# Substitutions in a minibinder against the protease Prp

The starting design is a helical minibinder of 92 residues that lays its first and fourth helices against Prp, the ribosomal processing cysteine protease from Bacillales.

Starting design: SREIRELFRRGLQLVLDGLTGKISFEEFMRRAAEIYREFRERLEEAGKEEAVRRLDERYRAIRELAEEGASPVEIIIKMFYLFAFAYEYLRQ

Target sequence: MIQVTIYRNDNRITAFKLSGHADSGPYGYDLVCAGVSAVSIGTVNAVMTLCDADLQIEQGEDGGYLYVQIPTNAVDNIEQVQLLFEGMLVSLQSIESEYGEFIKIRTL

Predicted starting complex, target first:
């Protein structure tokens, strides 16, 4: 199962974590993994390209998880970065609504 | 540095092109090898020998999975993680 964790502070997204999206799974799992990966990786790419933001990217051993964090320092384009990550969340929630057996989203 | 961020962005775009089918899996693998070599060179130049060893080990494991018939989606995602691994060692 793909696990998505959204981290918030003061109603702003500060980080997100993905796990399970590079694992083998039952029929249809690859499609959901591709969709989740395209949305999340595409958002990271958009933030780095459009907002010139310095994102911190961490992964577990053997790629067990992906953790993306917005630095705690002021980001010049913080509102634009937030909009892109909120857009990512909306897209992931749309996937979850159709494929809830393969993906779960939680907010911490 | 700016150069390392640009290399990582090229890797991200390549991953997206592979996932969306803009390029074939064969073409993806060819270009992924190029990104891997560029990251490897940067890690060597930075004196990150343990990171180079782990990069090579992970890259070989990904290629073995591809030879064993793992799905293109799984392989493309694992290549993204490989690029992210290299990027993190270089941005520090």
């Amino acid at each position: 199962m793909i696990q998505v964790t959204i981290y918030r502070n003061d109603n702003r997204i500060t980080a997100f974590k993905l796990s399970g999206h590079a694992d083998s799974g039952p029929y249809g799992y690859d499609l959901v993994c591709a969709g989740v990966s395209a949305v999340s990786i595409g958002t990271v790419n958009a933030v780095m390209t459009l907002c010139d933001a310095d994102l911190q990217i961490e992964q577990g051993e053997d790629g067990g998880y992906l953790y993306v964090q917005i630095p705690t320092n002021a980001v010049d384009n913080i509102e634009q970065v937030q909009l892109l990550f909120e857009g990512m969340l909306v897209s992931l929630q749309s996937i979850e609504s159709e494929y809830g057996e393969f993906i779960k989203i939680r907010t911490l | 540095s700016r150069e390392i961020r640009e290399l990582f962005r090229r890797g991200l775009q390549l991953v997206l092109d592979g996932l969306t089918g803009k390029i074939s899996f064969e073409e993806f693998m060819r270009r992924a090898a190029e990104i891997y070599r560029e990251f490897r060179e940067r890690l060597e130049e930075a004196g990150k020998e343990e990171a180079v060893r782990r990069l090579d080990e992970r890259y070989r494991a990904i290629r073995e999975l591809a030879e064993e018939g793992a799905s293109p989606v799984e392989i493309i995602i694992k290549m993204f993680y490989l690029f992210a691994f290299a990027y993190e060692y270089l941005r520090q």

In binder helix 1, Phe8, Leu12, Leu16 and Leu19 follow a helical stretch of the target from Ala34 to Met48. In helix 4, Val73, Ile77, Phe80 and Tyr81 cover a surface that includes target His21, Ala34, Ile41 and Leu66, while Glu88 and Arg91 reach target Ile57 and Asp54. All structures and effects on binding here are computed judgments of a predicted interface, not measurements.

Each variant carries substitutions in the template, meaning the best binder so far.

## Gln13His + Tyr81Gln

What does Gln13His + Tyr81Gln do to complex formation? It is predicted to leave it about the same, so the template stays. His13 gains a hydrogen bond to target Asn45. Gln81 gives up the tyrosine's broad packing and its hydrogen bonds to target His21 and Gln59. Either those contacts are worth little, or gains elsewhere offset their loss.

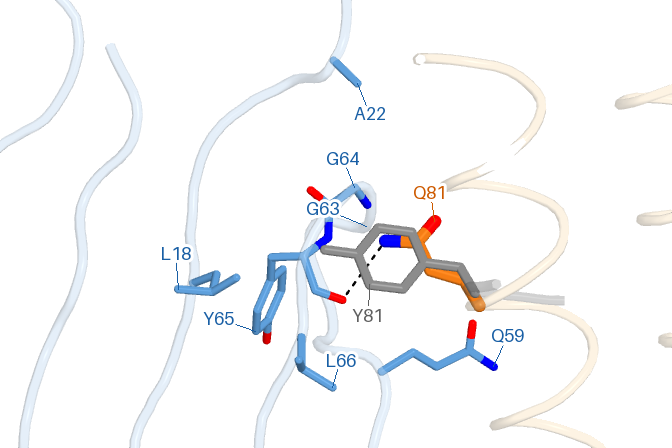
Tyr81Gln near target Gln59, Tyr65 and Leu66, with the old side chain gray, the new one orange and target residues blue. Only one of the repeated predictions is pictured each time, with dashes for its possible hydrogen bonds; the text goes by what most predictions agree on, which may be fewer bonds.

## Glu88Gln

Is binding better after Glu88Gln, or not? Predicted binding is essentially unchanged, and the substitution is dropped. Glu88 hydrogen-bonds to the backbone of target Ile57, whereas Gln88 bonds to that of Gln59 and rests against Glu58. This looks like an even trade along one target strand.

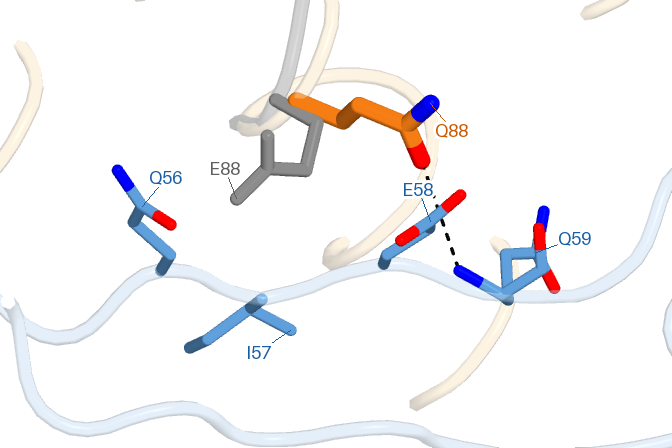
Glu88Gln beside target Ile57, Glu58 and Gln59.

## Leu12Met + Tyr81Ala

Does Leu12Met + Tyr81Ala make the binder less sticky toward the target? No, it is predicted to be far stickier, and this variant becomes the template. Leu12 lay against target Asn45, and the longer, flexible Met12 also reaches the hydrophobic Ile41 and Val44.

Of the tyrosine's partners, Ala81 keeps only target Gln59, but binder Arg58 now hydrogen-bonds to the target backbone at Gly60 and Glu61. Removing the ring may let that loop settle closer, though neither substitution can be credited alone.

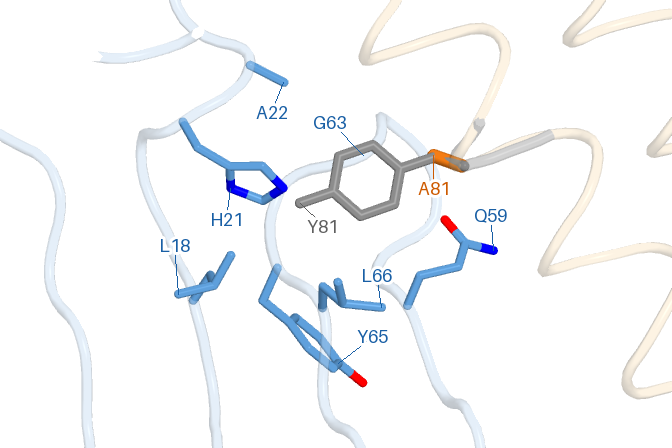
Tyr81Ala with target His21, Gln59, Tyr65 and Leu66.

## Arg58Asn + Glu88Leu

True or false: the Arg58Asn + Glu88Leu variant and the template bind about equally? False; the variant is predicted to bind worse. The shorter Asn58 loses the backbone bonds to target Gly60 and Glu61, and Leu88, whose side chain cannot hydrogen-bond, only grazes target Ile57. Either loss could explain the decline.

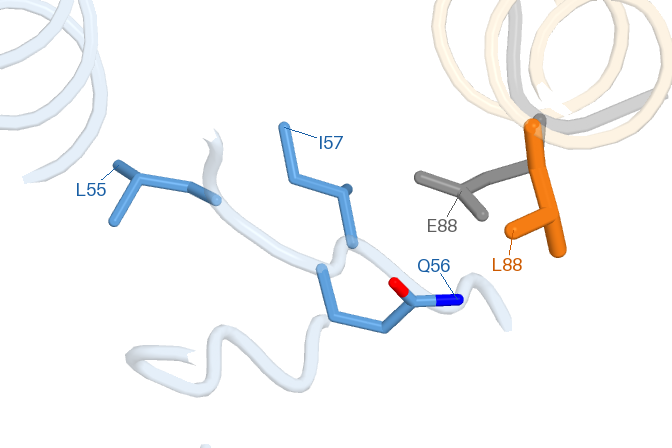
Glu88Leu beside target Leu55, Gln56 and Ile57.

## Met12Glu + Phe80Ser

Would the Met12Glu + Phe80Ser variant outcompete the template? No, it is expected to lose by a wide margin. Met12 and Phe80 both cover target Ile41, with Val44 and Leu66 alongside. The variant cannot be placed reliably, so its contacts are unknown, but a charge and a small polar group are probably poor partners for this greasy patch.

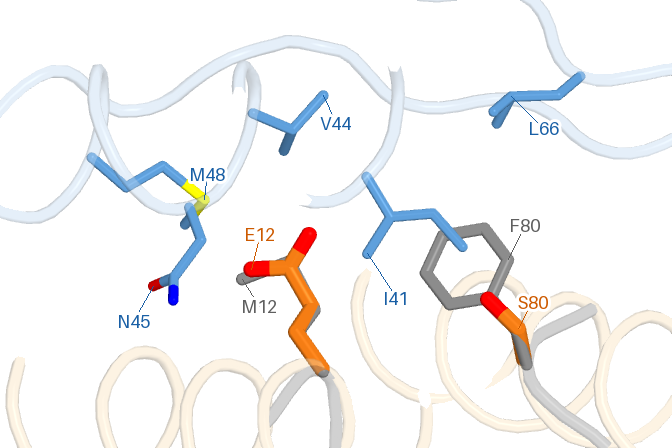
Met12Glu + Phe80Ser with target Ile41, Val44 and Leu66.

## Glu88Gln + Arg91Gln

Can Glu88Gln + Arg91Gln be made without losing binding? Yes, predicted binding improves, and both substitutions join the template. Arg91's salt bridge to target Asp54 gives way to hydrogen bonds from Gln91 to the target backbone at Leu55 and Ile57, and binder Arg5 picks up Asp54. Gln88 bonds to the backbone of target Gln59.

Amides both donate and accept hydrogen bonds, which suits an exposed strand. Glu88Gln alone was neutral on an earlier template, so the gain may come from Gln91 or from the pairing.

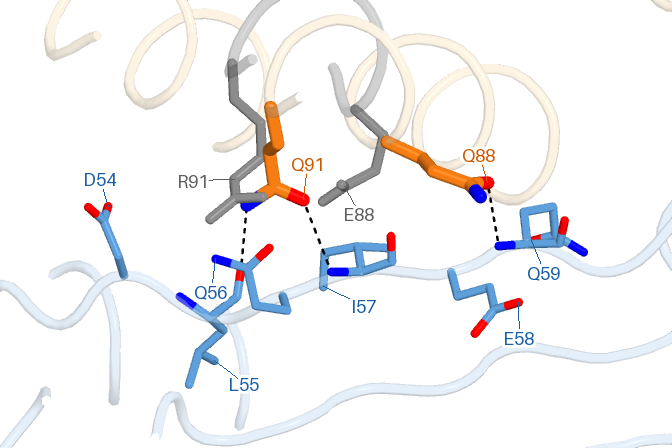
Glu88Gln + Arg91Gln along target residues Asp54 to Gln59.

## Arg5Lys + Lys78Ala

How does Arg5Lys + Lys78Ala affect complex formation? It is predicted to disfavour it. Lys5 keeps the salt bridge to target Asp54 but loses the arginine's contacts with Asp52 and Met48. Ala78 cannot make Lys78's hydrogen bond to the backbone of target Ala22. This pair alone does not show which loss matters.

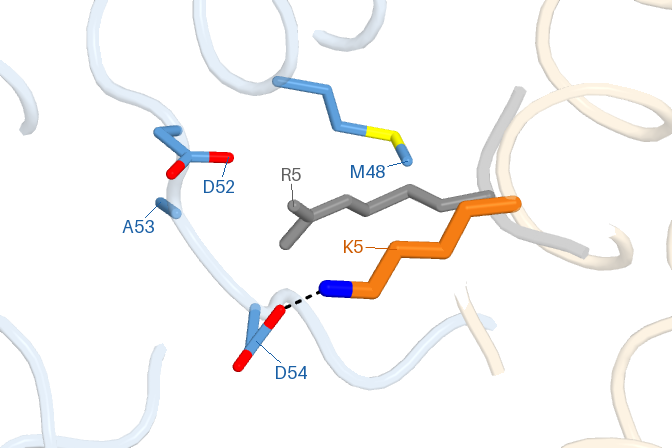
Arg5Lys near target Met48, Asp52 and Asp54.

## Ile77Lys + Gln91Leu

Does binding improve with Ile77Lys + Gln91Leu? No, it is computed to be far worse. Ile77 nestles among target His21, Ala22, Cys33 and Ser37; Lys77 retains only Cys33 and bonds to the backbone of target Gly20. Leu91 lets go of the target strand. A charge in a snug site and the lost strand bonds may both contribute.

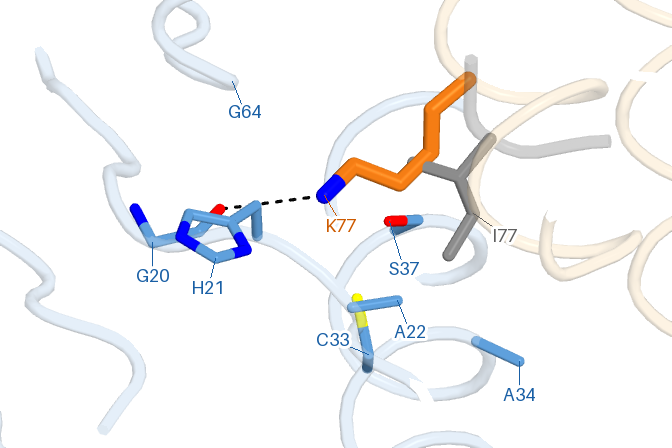
Ile77Lys among target Gly20, His21, Cys33 and Ser37.

## Arg5Lys

With Arg5Lys alone, does the binder become less sticky? No, it is modelled as about equally sticky, and the template keeps arginine. Lys5 still touches target Met48 and pairs with Asp54, so the bridge to Asp52 seems dispensable. This points to Lys78Ala, alone or in combination, as the source of the decline with Arg5Lys + Lys78Ala.

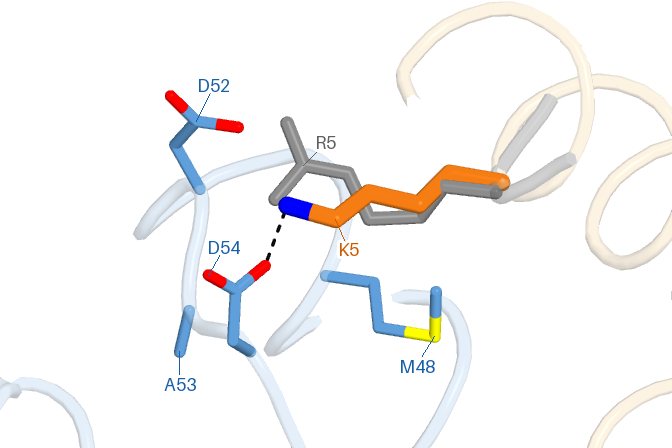
Arg5Lys with target Met48, Asp52, Ala53 and Asp54.

## Ile77Lys + Ala84Tyr

Is it true that the Ile77Lys + Ala84Tyr variant binds about as well as the template? No, its predicted binding is far weaker. Lys77 bonds to the backbone of target Gly63, and Tyr84, replacing an alanine that scarcely made contact, bonds to that of Ile57. However, the binder shifts, and its Met12 comes off target Ile41 and Val44. The new hydrogen bonds apparently cannot repay the lost packing.

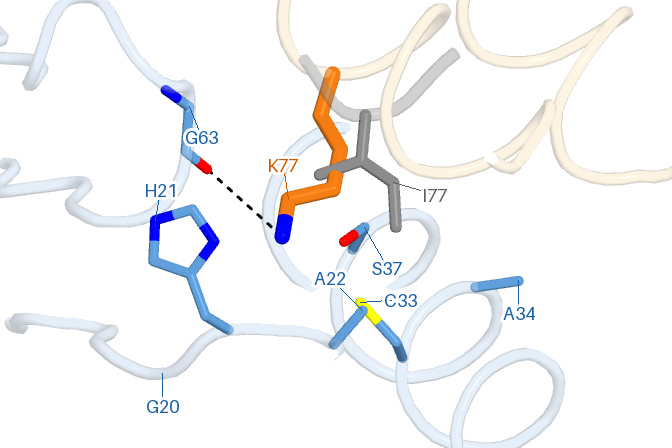
Ile77Lys with target His21, Ala22, Ser37 and Gly63.

## Val15Leu

Would the Val15Leu variant beat the template to the target? No, it is predicted to fall far behind. Val15 only brushes target Ile41, and the variant has no dependable placement, so contacts do not explain the result. Perhaps the larger leucine crowds the interface or the binder's own core.

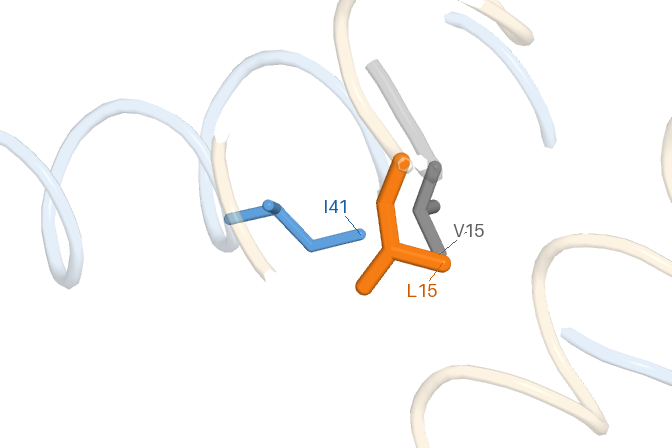
Val15Leu beside target Ile41.

## Arg9Ser + Met12Ser

Could one order Arg9Ser + Met12Ser without worrying about binding? No, binding is expected to drop. Ser9 gains a hydrogen bond to target Asn45, which Arg9 touched only lightly. Ser12 also meets Asn45 but cannot reach target Ile41 and Val44 as methionine does. Uncovering that hydrophobic surface is a plausible cause, though it is not tested separately.

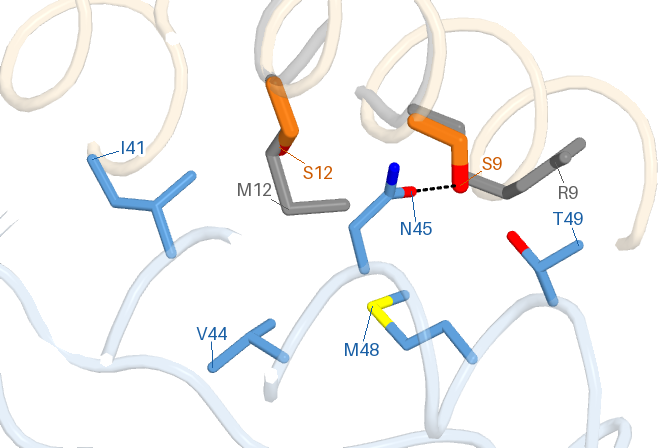
Arg9Ser + Met12Ser with target Ile41, Val44, Asn45 and Thr49.

## Leu16Tyr + Tyr87Phe

What happens to complex formation with Leu16Tyr + Tyr87Phe? It is predicted to become less favourable. Leu16 fits against target Ala38, Ile41 and Gly42, whereas Tyr16 keeps only Ala38. Phe87 leans on target Ile57 just as Tyr87 did. The contacts therefore suggest, without proving, that the ring at position 16 fits the target helix poorly.

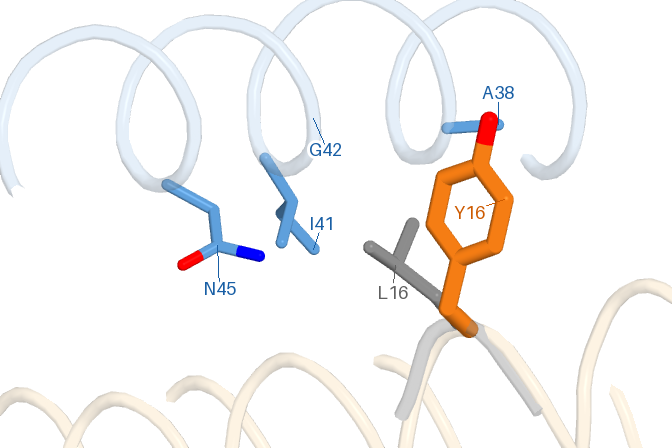
Leu16Tyr with target Ala38, Ile41 and Gly42.

## Leu16Asp + Leu19Lys

Is binding any better after Leu16Asp + Leu19Lys? No, it is predicted to be much worse. Asp16 holds none of the leucine's contacts. Lys19 trades packing against target Ala34 and Ser37 for a backbone bond to Ser37 and contact with Ala38, while binder Ser71 and Val73 lose target Asp30. Charged groups probably gain too little on this largely nonpolar face to pay for shedding water.

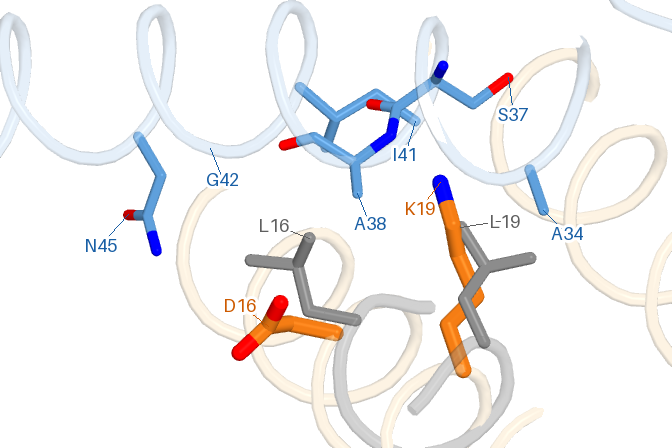
Leu16Asp + Leu19Lys with target Ala34, Ser37, Ala38 and Ile41.

## Arg54Asn + Ala84Leu

Is the binder less sticky with Arg54Asn + Ala84Leu? Yes, it is predicted to be. Asn54 loses a glancing contact with target Glu61. Leu84 packs more fully than alanine against target Ile57 and Gln59, but binder Ala81, Phe85 and Tyr87 lose their own packing there. The added bulk may prop its neighbours away from the strand.

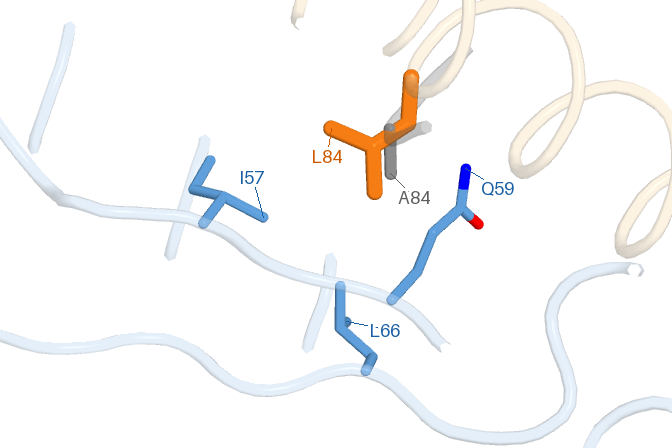
Ala84Leu with target Ile57, Gln59 and Leu66.

## Leu19Tyr + Lys78Leu

True or false: the Leu19Tyr + Lys78Leu variant roughly matches the template? False; its computed binding is far worse. Tyr19 keeps target Ser37 but loses Ala34, and Leu78 forfeits the backbone bond to target Ala22. Binder Ser71, Val73 and Ile77 also shed contacts, suggesting that the pair loosens this whole end of the interface.

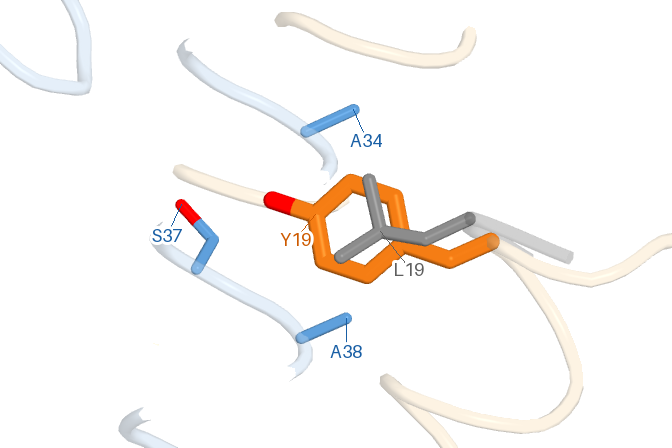
Leu19Tyr beside target Ala34, Ser37 and Ala38.

## Ala81Gly

Would the Ala81Gly variant outcompete the template? Plausibly yes: it is predicted to bind better and becomes the template. Ala81 presses on target Gln59, while Gly81 hardly touches it, so added contact at this position is not the explanation. Glycine usually destabilizes a helix, but here removing the methyl group may relieve crowding against the target.

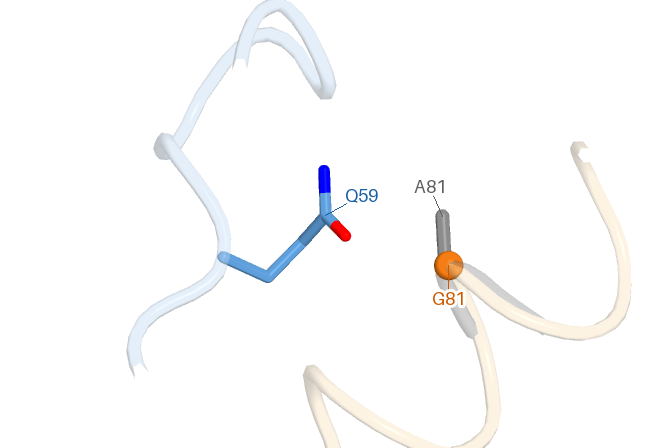
Ala81Gly beside target Gln59.

## The resulting design

The best design overall carries Leu12Met + Tyr81Gly + Glu88Gln + Arg91Gln. It is predicted to bind far better than the starting design, and its interface is modelled with confidence.

Final sequence: SREIRELFRRGMQLVLDGLTGKISFEEFMRRAAEIYREFRERLEEAGKEEAVRRLDERYRAIRELAEEGASPVEIIIKMFGLFAFAYQYLQQ

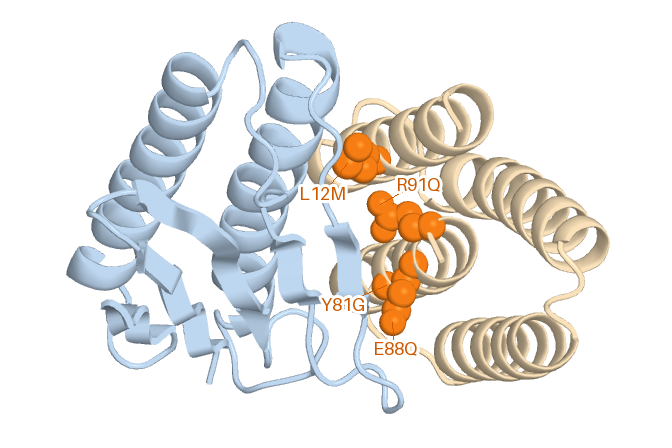
The whole final complex, with the target pale blue, the binder pale orange and side chains that differ from the start as orange spheres.

## What Prp wants from a binder

The predictions favour a hydrophobic centre built around target Ile41. On the binder, this means methionine at 12, leucines at 16 and 19, isoleucine at 77 and phenylalanine at 80. Variants that put charged, small polar or tyrosine side chains in their place all fare worse, although each carries two substitutions.

Around that centre, the predictions favour polar side chains that reach the target's backbone: binder Gln88 and Gln91 along target Leu55 to Gln59, Arg58 at target Gly60 and Glu61, and Lys78 at target Ala22. Binder position 5 accepts either arginine or lysine beside the target's aspartates.

Where the fit seems tight, small side chains do best in the predictions: glycine at binder position 81, valine at 15 and, less certainly, alanine at 84. The changes to avoid are extra bulk at those sites, charge in the hydrophobic centre, and short or nonpolar replacements for the side chains that hydrogen-bond to the target's backbone.